Student: The target is the Co2+/Mg2+ efflux protein ApaG from Bacteroidota.

Target sequence: MNTLTTSGVQISVRTDFRSDLSEITKSSYFHNYQVQIQNTNSFPIQLKTRDWYIFDSLNEDRYVRGAGVVGEYPILKPGESFQYTSGCDLRSEIGYMKGFYTFINLLDGNLFEAVVPDFRLEYPAKLN

Starting nanobody sequence: EVQLVESGGGVVQPGGSLRLSCAASGFSISNYALYWYRQAAGIERELIASISNRGNPYYVDSVKGRFTISRDNSENTMYLQMNSLRAEDTGLYYCAADNVGFAPSGIDYWGQGTLVTVSS

Predicted starting complex, target first:
Amino acid sequence: MNTLTTSGVQISVRTDFRSDLSEITKSSYFHNYQVQIQNTNSFPIQLKTRDWYIFDSLNEDRYVRGAGVVGEYPILKPGESFQYTSGCDLRSEIGYMKGFYTFINLLDGNLFEAVVPDFRLEYPAKLN
Amino acid sequence: EVQLVESGGGVVQPGGSLRLSCAASGFSISNYALYWYRQAAGIERELIASISNRGNPYYVDSVKGRFTISRDNSENTMYLQMNSLRAEDTGLYYCAADNVGFAPSGIDYWGQGTLVTVSS
């Protein structure tokens, strides 16, 4: 689990390789990632957008900007947390994701970013 | 075949109401976040409202209090109730769907659009 606090927002990520959703013989490696977002600011915030950079070692890099996360726009009072799970497919055994969320400070209307810690997406080694 | 088909557009006077529908086929909407976008002539599509797979709605400021988004997973359909329509609401209205379990991909499906004209 990787954790980073920026702009008063603590973001933690853990990943899980999903062999049940992967087709390794067809170079399809599916990973879940679970994100926990905690507001450590003294003011309430709302998540507005996400920006993802996806690096897939045997494929072209992907960039995704989207509204909200999993269709949600959480409002976090001071100290509150929000958690969600989503997934990413890779063509390679190894890749990683990085990105940021854009929030609005609900007291003053200003936008600001919080950085997601870089996290690796790795196909686990097999035991014989 | 996957499709999103909007209906319910038309011509209406200012202050009037319309109800838009977005019917999905070829997939179940239950795991999707759903969106309404609006495009006025010469302008990029803009988000108007969305509803999560859990039924939580979101509205942009310009339509809050006037528009209501809803979904009926058993009918595989999303709705937009538009009240107190204004001339600036004129445009082509699109529905869109995004698989919540695969969020990095962004919008997976778009509809063809339905035209709403608000004129006196």

Tutor: All the structures and outcomes here are computed predictions, untested by experiment.

Student: Is binding lower or higher after mutating the binder's phenylalanine 102 to proline?

Tutor: Lower, by prediction. In CDR3, Phe102 rests against the target's Phe30 and Asp89, while the proline candidate has no reliable pose. Losing the aromatic ring or constraining the backbone could be responsible.

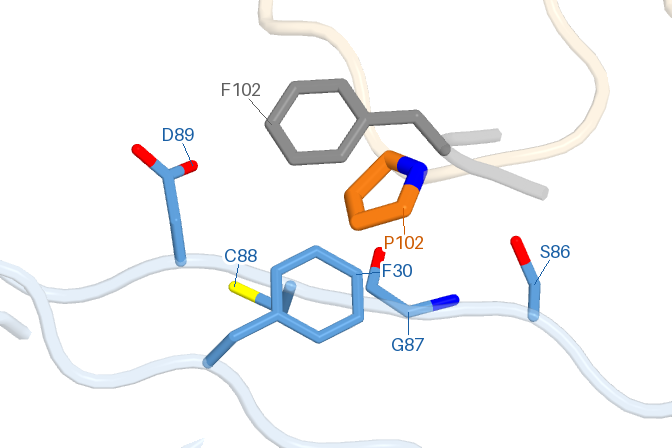
Phenylalanine 102 to proline, overlaid on the earlier pose near target Phe30 and Asp89, with the old side chain gray, the new one orange and target residues blue. Only one of the repeated predictions is pictured each time, with dashes for its possible hydrogen bonds; the text follows the consensus of the predictions, so the two can differ.

Student: Does glycine 101 to phenylalanine improve the fit to the target?

Tutor: Yes, predicted binding improves, and this becomes the best design so far. Gly101 makes a backbone hydrogen bond with the target's Gly87, whereas Phe101 only grazes Phe30, Asn32, Ser86 and Gly87 on the target. These contacts do not explain the gain.

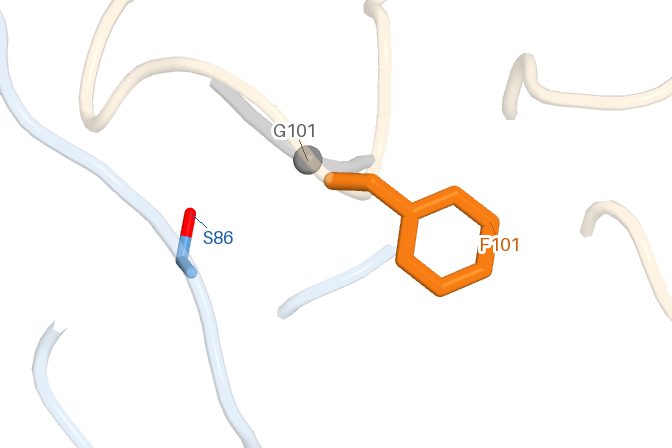
Glycine 101 to phenylalanine, beside target Ser86.

Student: Is valine 100 to glutamine an upgrade or a downgrade?

Tutor: A large predicted downgrade. Val100 sits against the target's Val70, and with glutamine the binder cannot be placed confidently. That hydrophobic contact probably suits a compact, nonpolar side chain better than a longer, polar one.

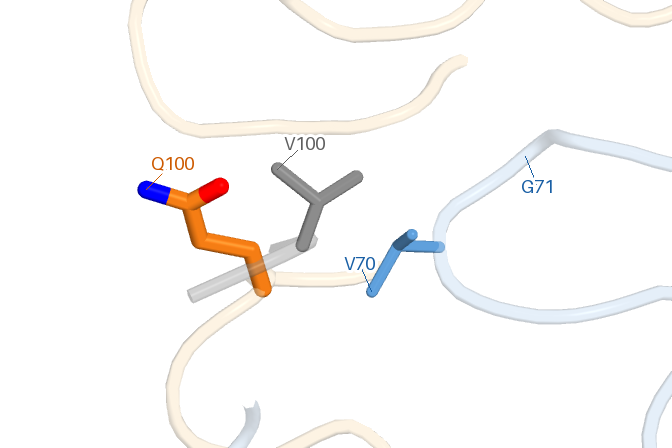
Valine 100 to glutamine, near target Val70 and Gly71.

Student: Is binding lower or higher after serine 50 to arginine?

Tutor: It is expected to be much lower. The binder's Ser50, in CDR2, hydrogen-bonds to the target's Tyr73. Arginine yields no dependable pose, perhaps because it is too large for the space.

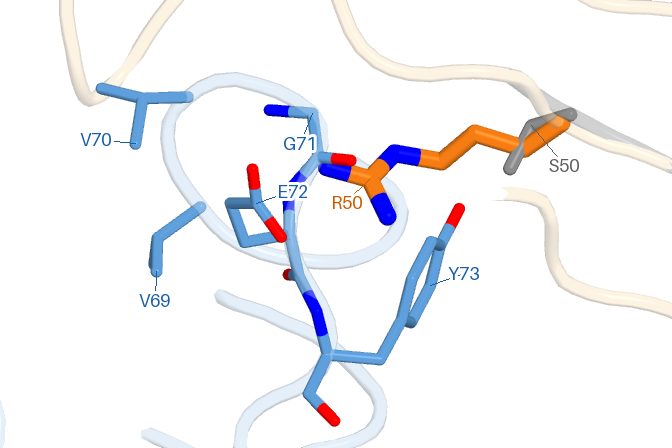
Serine 50 to arginine, overlaid on the earlier pose beside target Val69 through Tyr73.

Student: Does serine 105 to aspartate improve complementarity?

Tutor: No, predicted binding is about the same, so serine stays. Ser105 only brushes the target's Val64. Aspartate puts a negative charge near the target's Asp89, which could repel it, but no clear penalty appears.

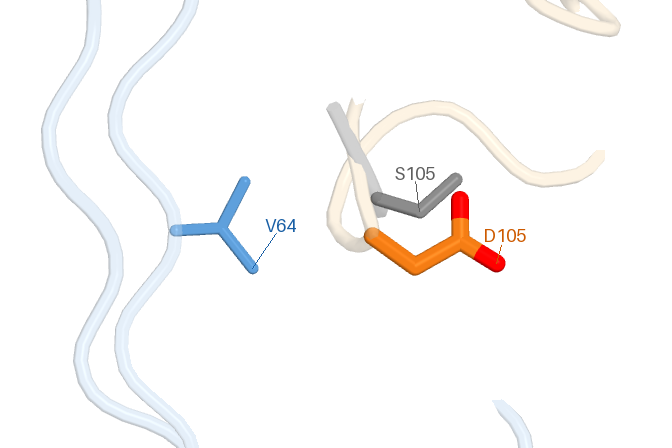
Serine 105 to aspartate, near target Val64.

Student: Is phenylalanine 101 to asparagine, together with serine 105 to glutamine, an upgrade or a downgrade?

Tutor: Neither; it is a sideways move in the predictions, and neither mutation is kept. Asn101 makes a backbone hydrogen bond with the target's Gly87 in place of phenylalanine's light contacts. Gln105, like serine, hardly reaches the target's Val64.

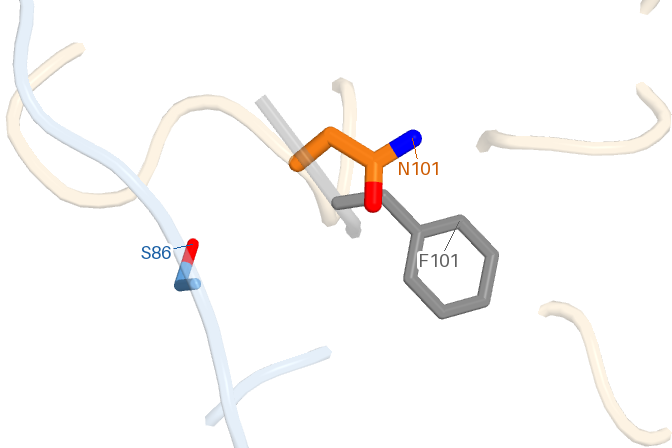
Phenylalanine 101 to asparagine, beside target Ser86.

Student: Is binding lower or higher after alanine 103 to methionine and serine 105 to arginine?

Tutor: Much higher, as modelled, and both join Phe101 in the best design so far. Ala103 hydrogen-bonds through its backbone to the target's Ser86. Met103 keeps that bond, has another to the target's Arg50, and packs against both residues and neighbouring Val70. Arg105 trades a faint touch on the target's Val64 for a salt bridge with its Asp89, and the binder's Ser50 gains packing against target Tyr73. Fuller packing and charge pairing may both help, but this candidate cannot separate them.

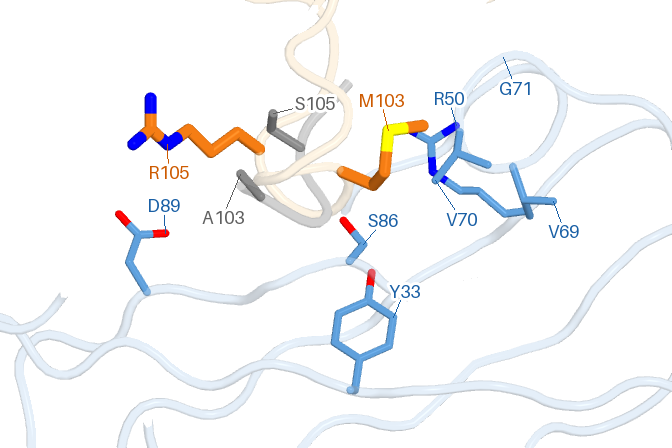
Alanine 103 to methionine and serine 105 to arginine, with target Arg50, Val70, Ser86 and Asp89.

Student: Does serine 52 to arginine improve the interface?

Tutor: No, predicted binding worsens sharply. Ser52, in CDR2, nestles against the target's Gly71 and Glu72 and hydrogen-bonds to that glutamate. Although arginine offers an opposite charge, no convincing pose emerges, which suggests that size matters more here.

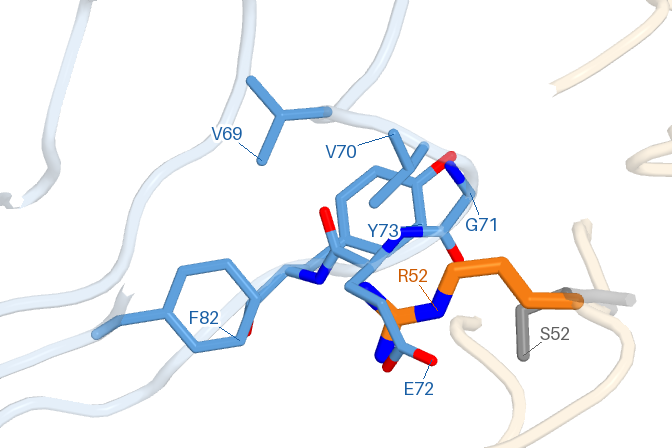
Serine 52 to arginine, overlaid on the earlier pose near target Gly71, Glu72 and Tyr73.

Student: Is tyrosine 58 to leucine, paired with phenylalanine 102 to arginine, an upgrade or a downgrade?

Tutor: A large computed downgrade. Tyr58 hydrogen-bonds to the target's Lys48 and leans on its Tyr73, while Phe102 meets the target's Phe30 and Asp89. With both rings replaced, the pose is uncertain, and either mutation could be to blame.

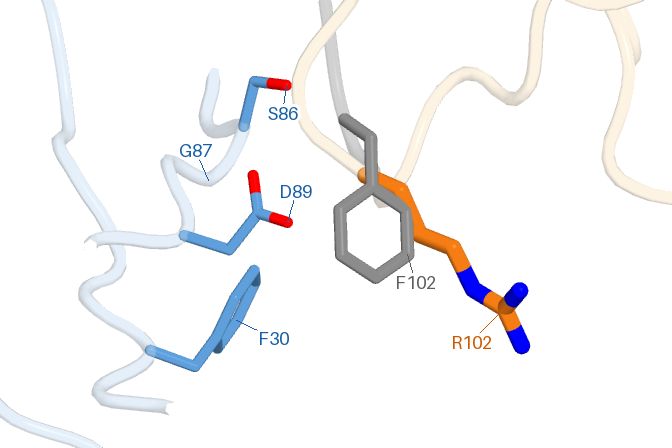
Phenylalanine 102 to arginine, overlaid on the earlier pose near target Phe30 and Asp89.

Student: Is binding lower or higher after serine 50 to leucine?

Tutor: Far lower, by prediction. Leucine's side chain cannot make serine's hydrogen bond to the target's Tyr73, and the candidate lacks a trustworthy pose. Since arginine also fares badly, this position seems to need something small and polar.

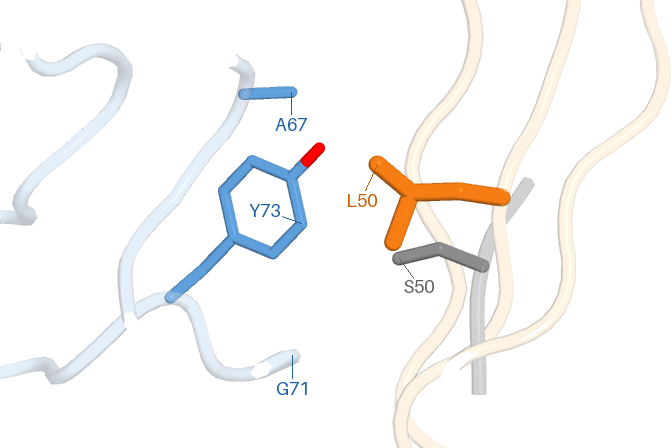
Serine 50 to leucine, with target Ala67, Gly71 and Tyr73.

Student: Does alanine 33 to methionine improve complementarity?

Tutor: No, modelled binding is much worse. Ala33, in CDR1, just skims the target's Gly71, and methionine leaves the binder's placement unresolved. A light contact need not mean spare room, and the longer side chain may crowd this target loop.

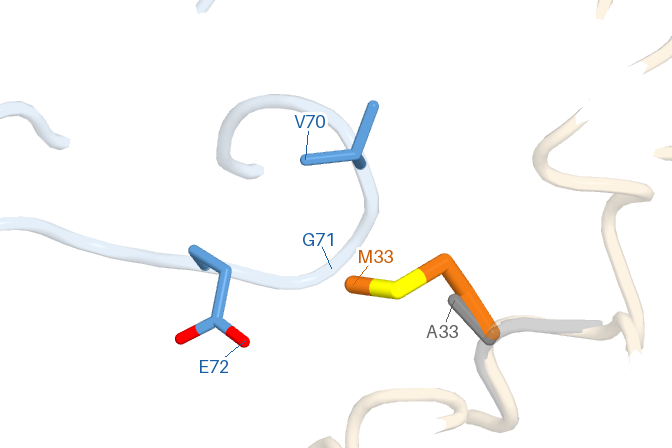
Alanine 33 to methionine, overlaid on the earlier pose beside target Val70, Gly71 and Glu72.

Student: Is serine 52 to asparagine, with tyrosine 58 to glutamate, an upgrade or a downgrade?

Tutor: A steep predicted downgrade. Ser52 and Tyr58 together engage the target's Gly71, Glu72, Tyr73 and Lys48, and their replacements give no reliable pose. Asparagine may crowd the loop, and glutamate lacks a ring for packing, but their effects are not separated.

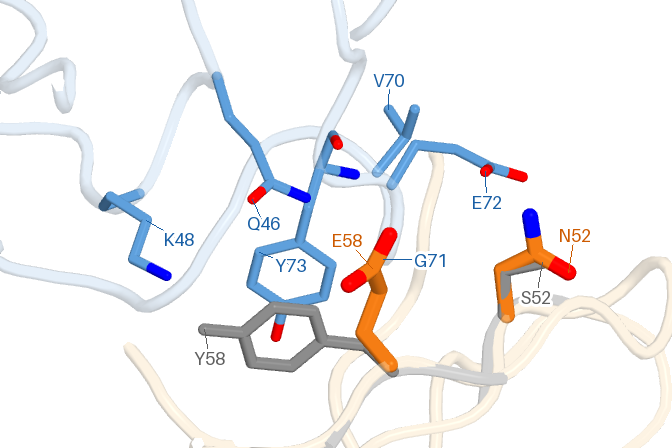
Serine 52 to asparagine and tyrosine 58 to glutamate, overlaid on the earlier pose near target Lys48, Glu72 and Tyr73.

Student: Is binding lower or higher after aspartate 98 to glutamate?

Tutor: Higher, as computed, so Glu98 enters the best design so far. Either acid at this CDR3 position forms a salt bridge with the target's Arg50. Glutamate's extra methylene may allow better geometry, though the contacts alone show no gain, and the binder's Ser50 even loses its packing against target Tyr73.

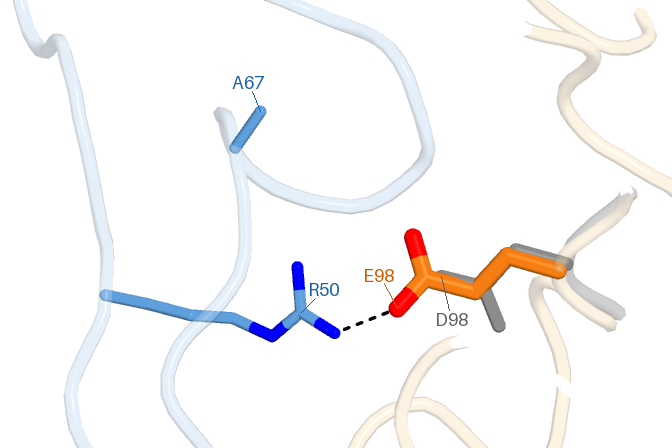
Aspartate 98 to glutamate, with target Arg50 and Ala67.

Student: Does methionine 103 to valine improve the fit?

Tutor: No, predicted binding drops greatly. Valine keeps the backbone hydrogen bonds to the target's Arg50 and Ser86 and most of the packing, but no longer rests on the target's Val69. The binder's Pro104 also loses its packing against target Gly87. Methionine's length and flexibility probably fill this site better.

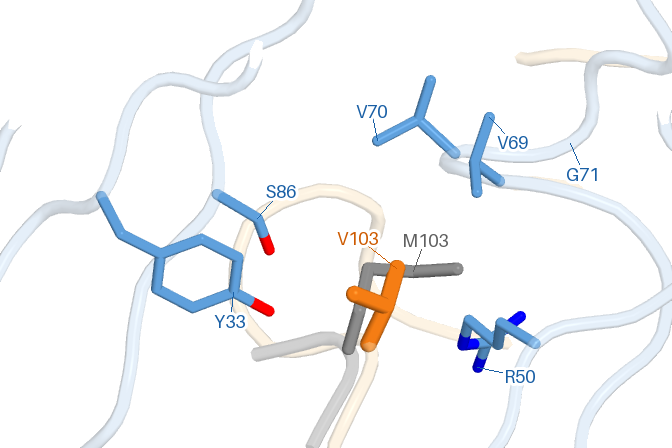
Methionine 103 to valine, among target Arg50, Val69, Val70 and Ser86.

Student: Is tyrosine 58 to glutamine an upgrade or a downgrade?

Tutor: A major downgrade in the predictions. Gln58 still lies against the target's Tyr73 but loses the hydrogen bond to its Lys48, and the binder's Phe102 stops packing against target Asp89. Tyrosine seems valuable because it offers both a broad ring and a far-reaching hydroxyl.

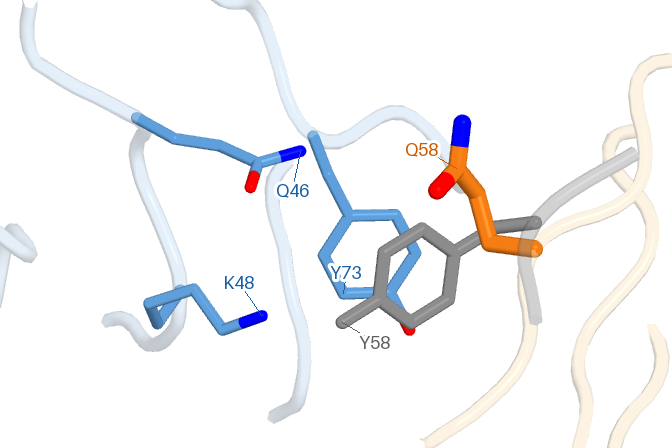
Tyrosine 58 to glutamine, with target Gln46, Lys48 and Tyr73.

Student: Is binding lower or higher after serine 52 to threonine?

Tutor: Much lower, as modelled. Threonine still sits against the target's Gly71 and Glu72 but loses the hydrogen bond to Glu72. The binder's Asn56 also loses both its hydrogen bond and its packing with that glutamate. One extra methyl group apparently disturbs a closely fitted polar network.

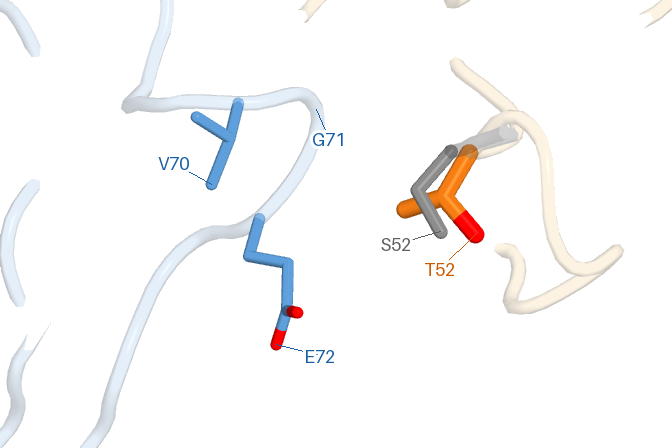
Serine 52 to threonine, beside target Val70, Gly71 and Glu72.

Student: Do tyrosine 35 to arginine and asparagine 53 to leucine together improve complementarity?

Tutor: No, expected binding worsens greatly. Tyr35, in CDR1, lightly touches the target's Ala67, Gly71 and Tyr73. Arg35 packs against Ala67 and hydrogen-bonds to its backbone, but brings positive charge close to the target's Arg50. In CDR2, Asn53 grazes target Val70, while Leu53 makes no lasting contact. Elsewhere, the binder's Ser50 gains packing with target Tyr73, and Phe102 loses it with target Asp89. Repulsion is a plausible cause, though neither mutation is tried alone.

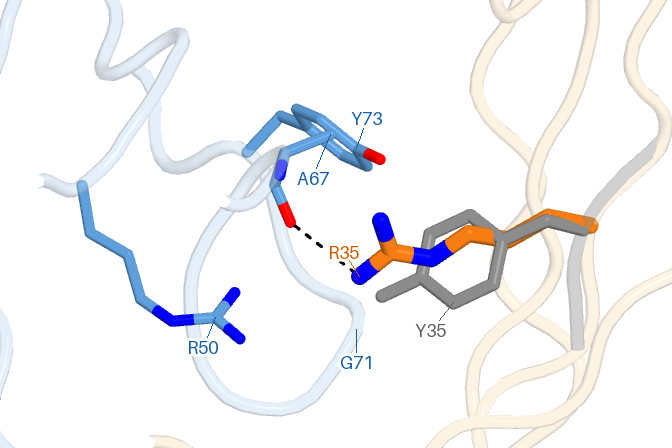
Tyrosine 35 to arginine, with target Arg50, Ala67, Gly71 and Tyr73.

Student: Is methionine 103 to alanine an upgrade or a downgrade?

Tutor: A large predicted downgrade. Alanine keeps the backbone hydrogen bonds but gives up packing against the target's Arg50, Val69, Val70 and Ser86. Because the binder's Arg105 is still present, this indicates that the methionine side chain matters in itself.

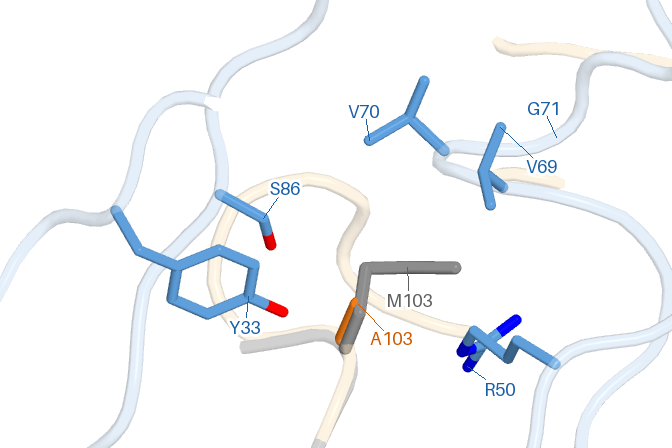
Methionine 103 to alanine, among target Arg50, Val69, Val70 and Ser86.

Student: Which design is best overall?

Tutor: The one combining aspartate 98 to glutamate, glycine 101 to phenylalanine, alanine 103 to methionine and serine 105 to arginine. It is predicted to bind far better than the start, with a confidently modelled interface.

Final sequence: EVQLVESGGGVVQPGGSLRLSCAASGFSISNYALYWYRQAAGIERELIASISNRGNPYYVDSVKGRFTISRDNSENTMYLQMNSLRAEDTGLYYCAAENVFFMPRGIDYWGQGTLVTVSS

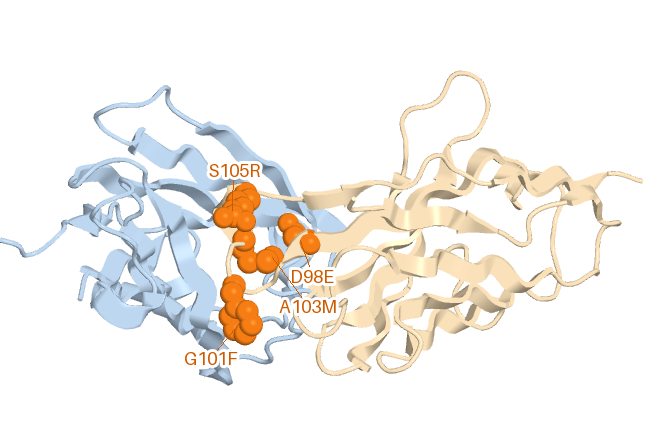
The whole final complex, with the target pale blue, the binder pale orange and the side chains that differ from the start as orange spheres.

Student: What does this target want from a binder?

Tutor: The predictions favor a CDR3 with a hydrophobic middle and charged flanks. Val100 meets the target's Val70, Phe102 covers its Phe30 and Asp89, and a long Met103 reaches its Val69. Pro104 lies against the target's Tyr33, Ile54, Gly87, Cys88 and Met97. On either side, Glu98 pairs with target Arg50 and Arg105 with target Asp89, although Arg105's own contribution is never isolated. Phe101 is preferred to glycine and makes the backbone bond to target Gly87 in the final design, but asparagine there, alongside Gln105, does about as well.

In CDR2, they favor small serines at 50 and 52, with Asn56 and the aromatic Tyr58, to hold the target's Gly71 to Tyr73 loop and Lys48. They disfavor added bulk at binder positions 33, 50 and 52, glutamine at 100, shorter side chains at 103, loss of the aromatic rings at 58 and 102, and possibly positive charge beside the target's Arg50.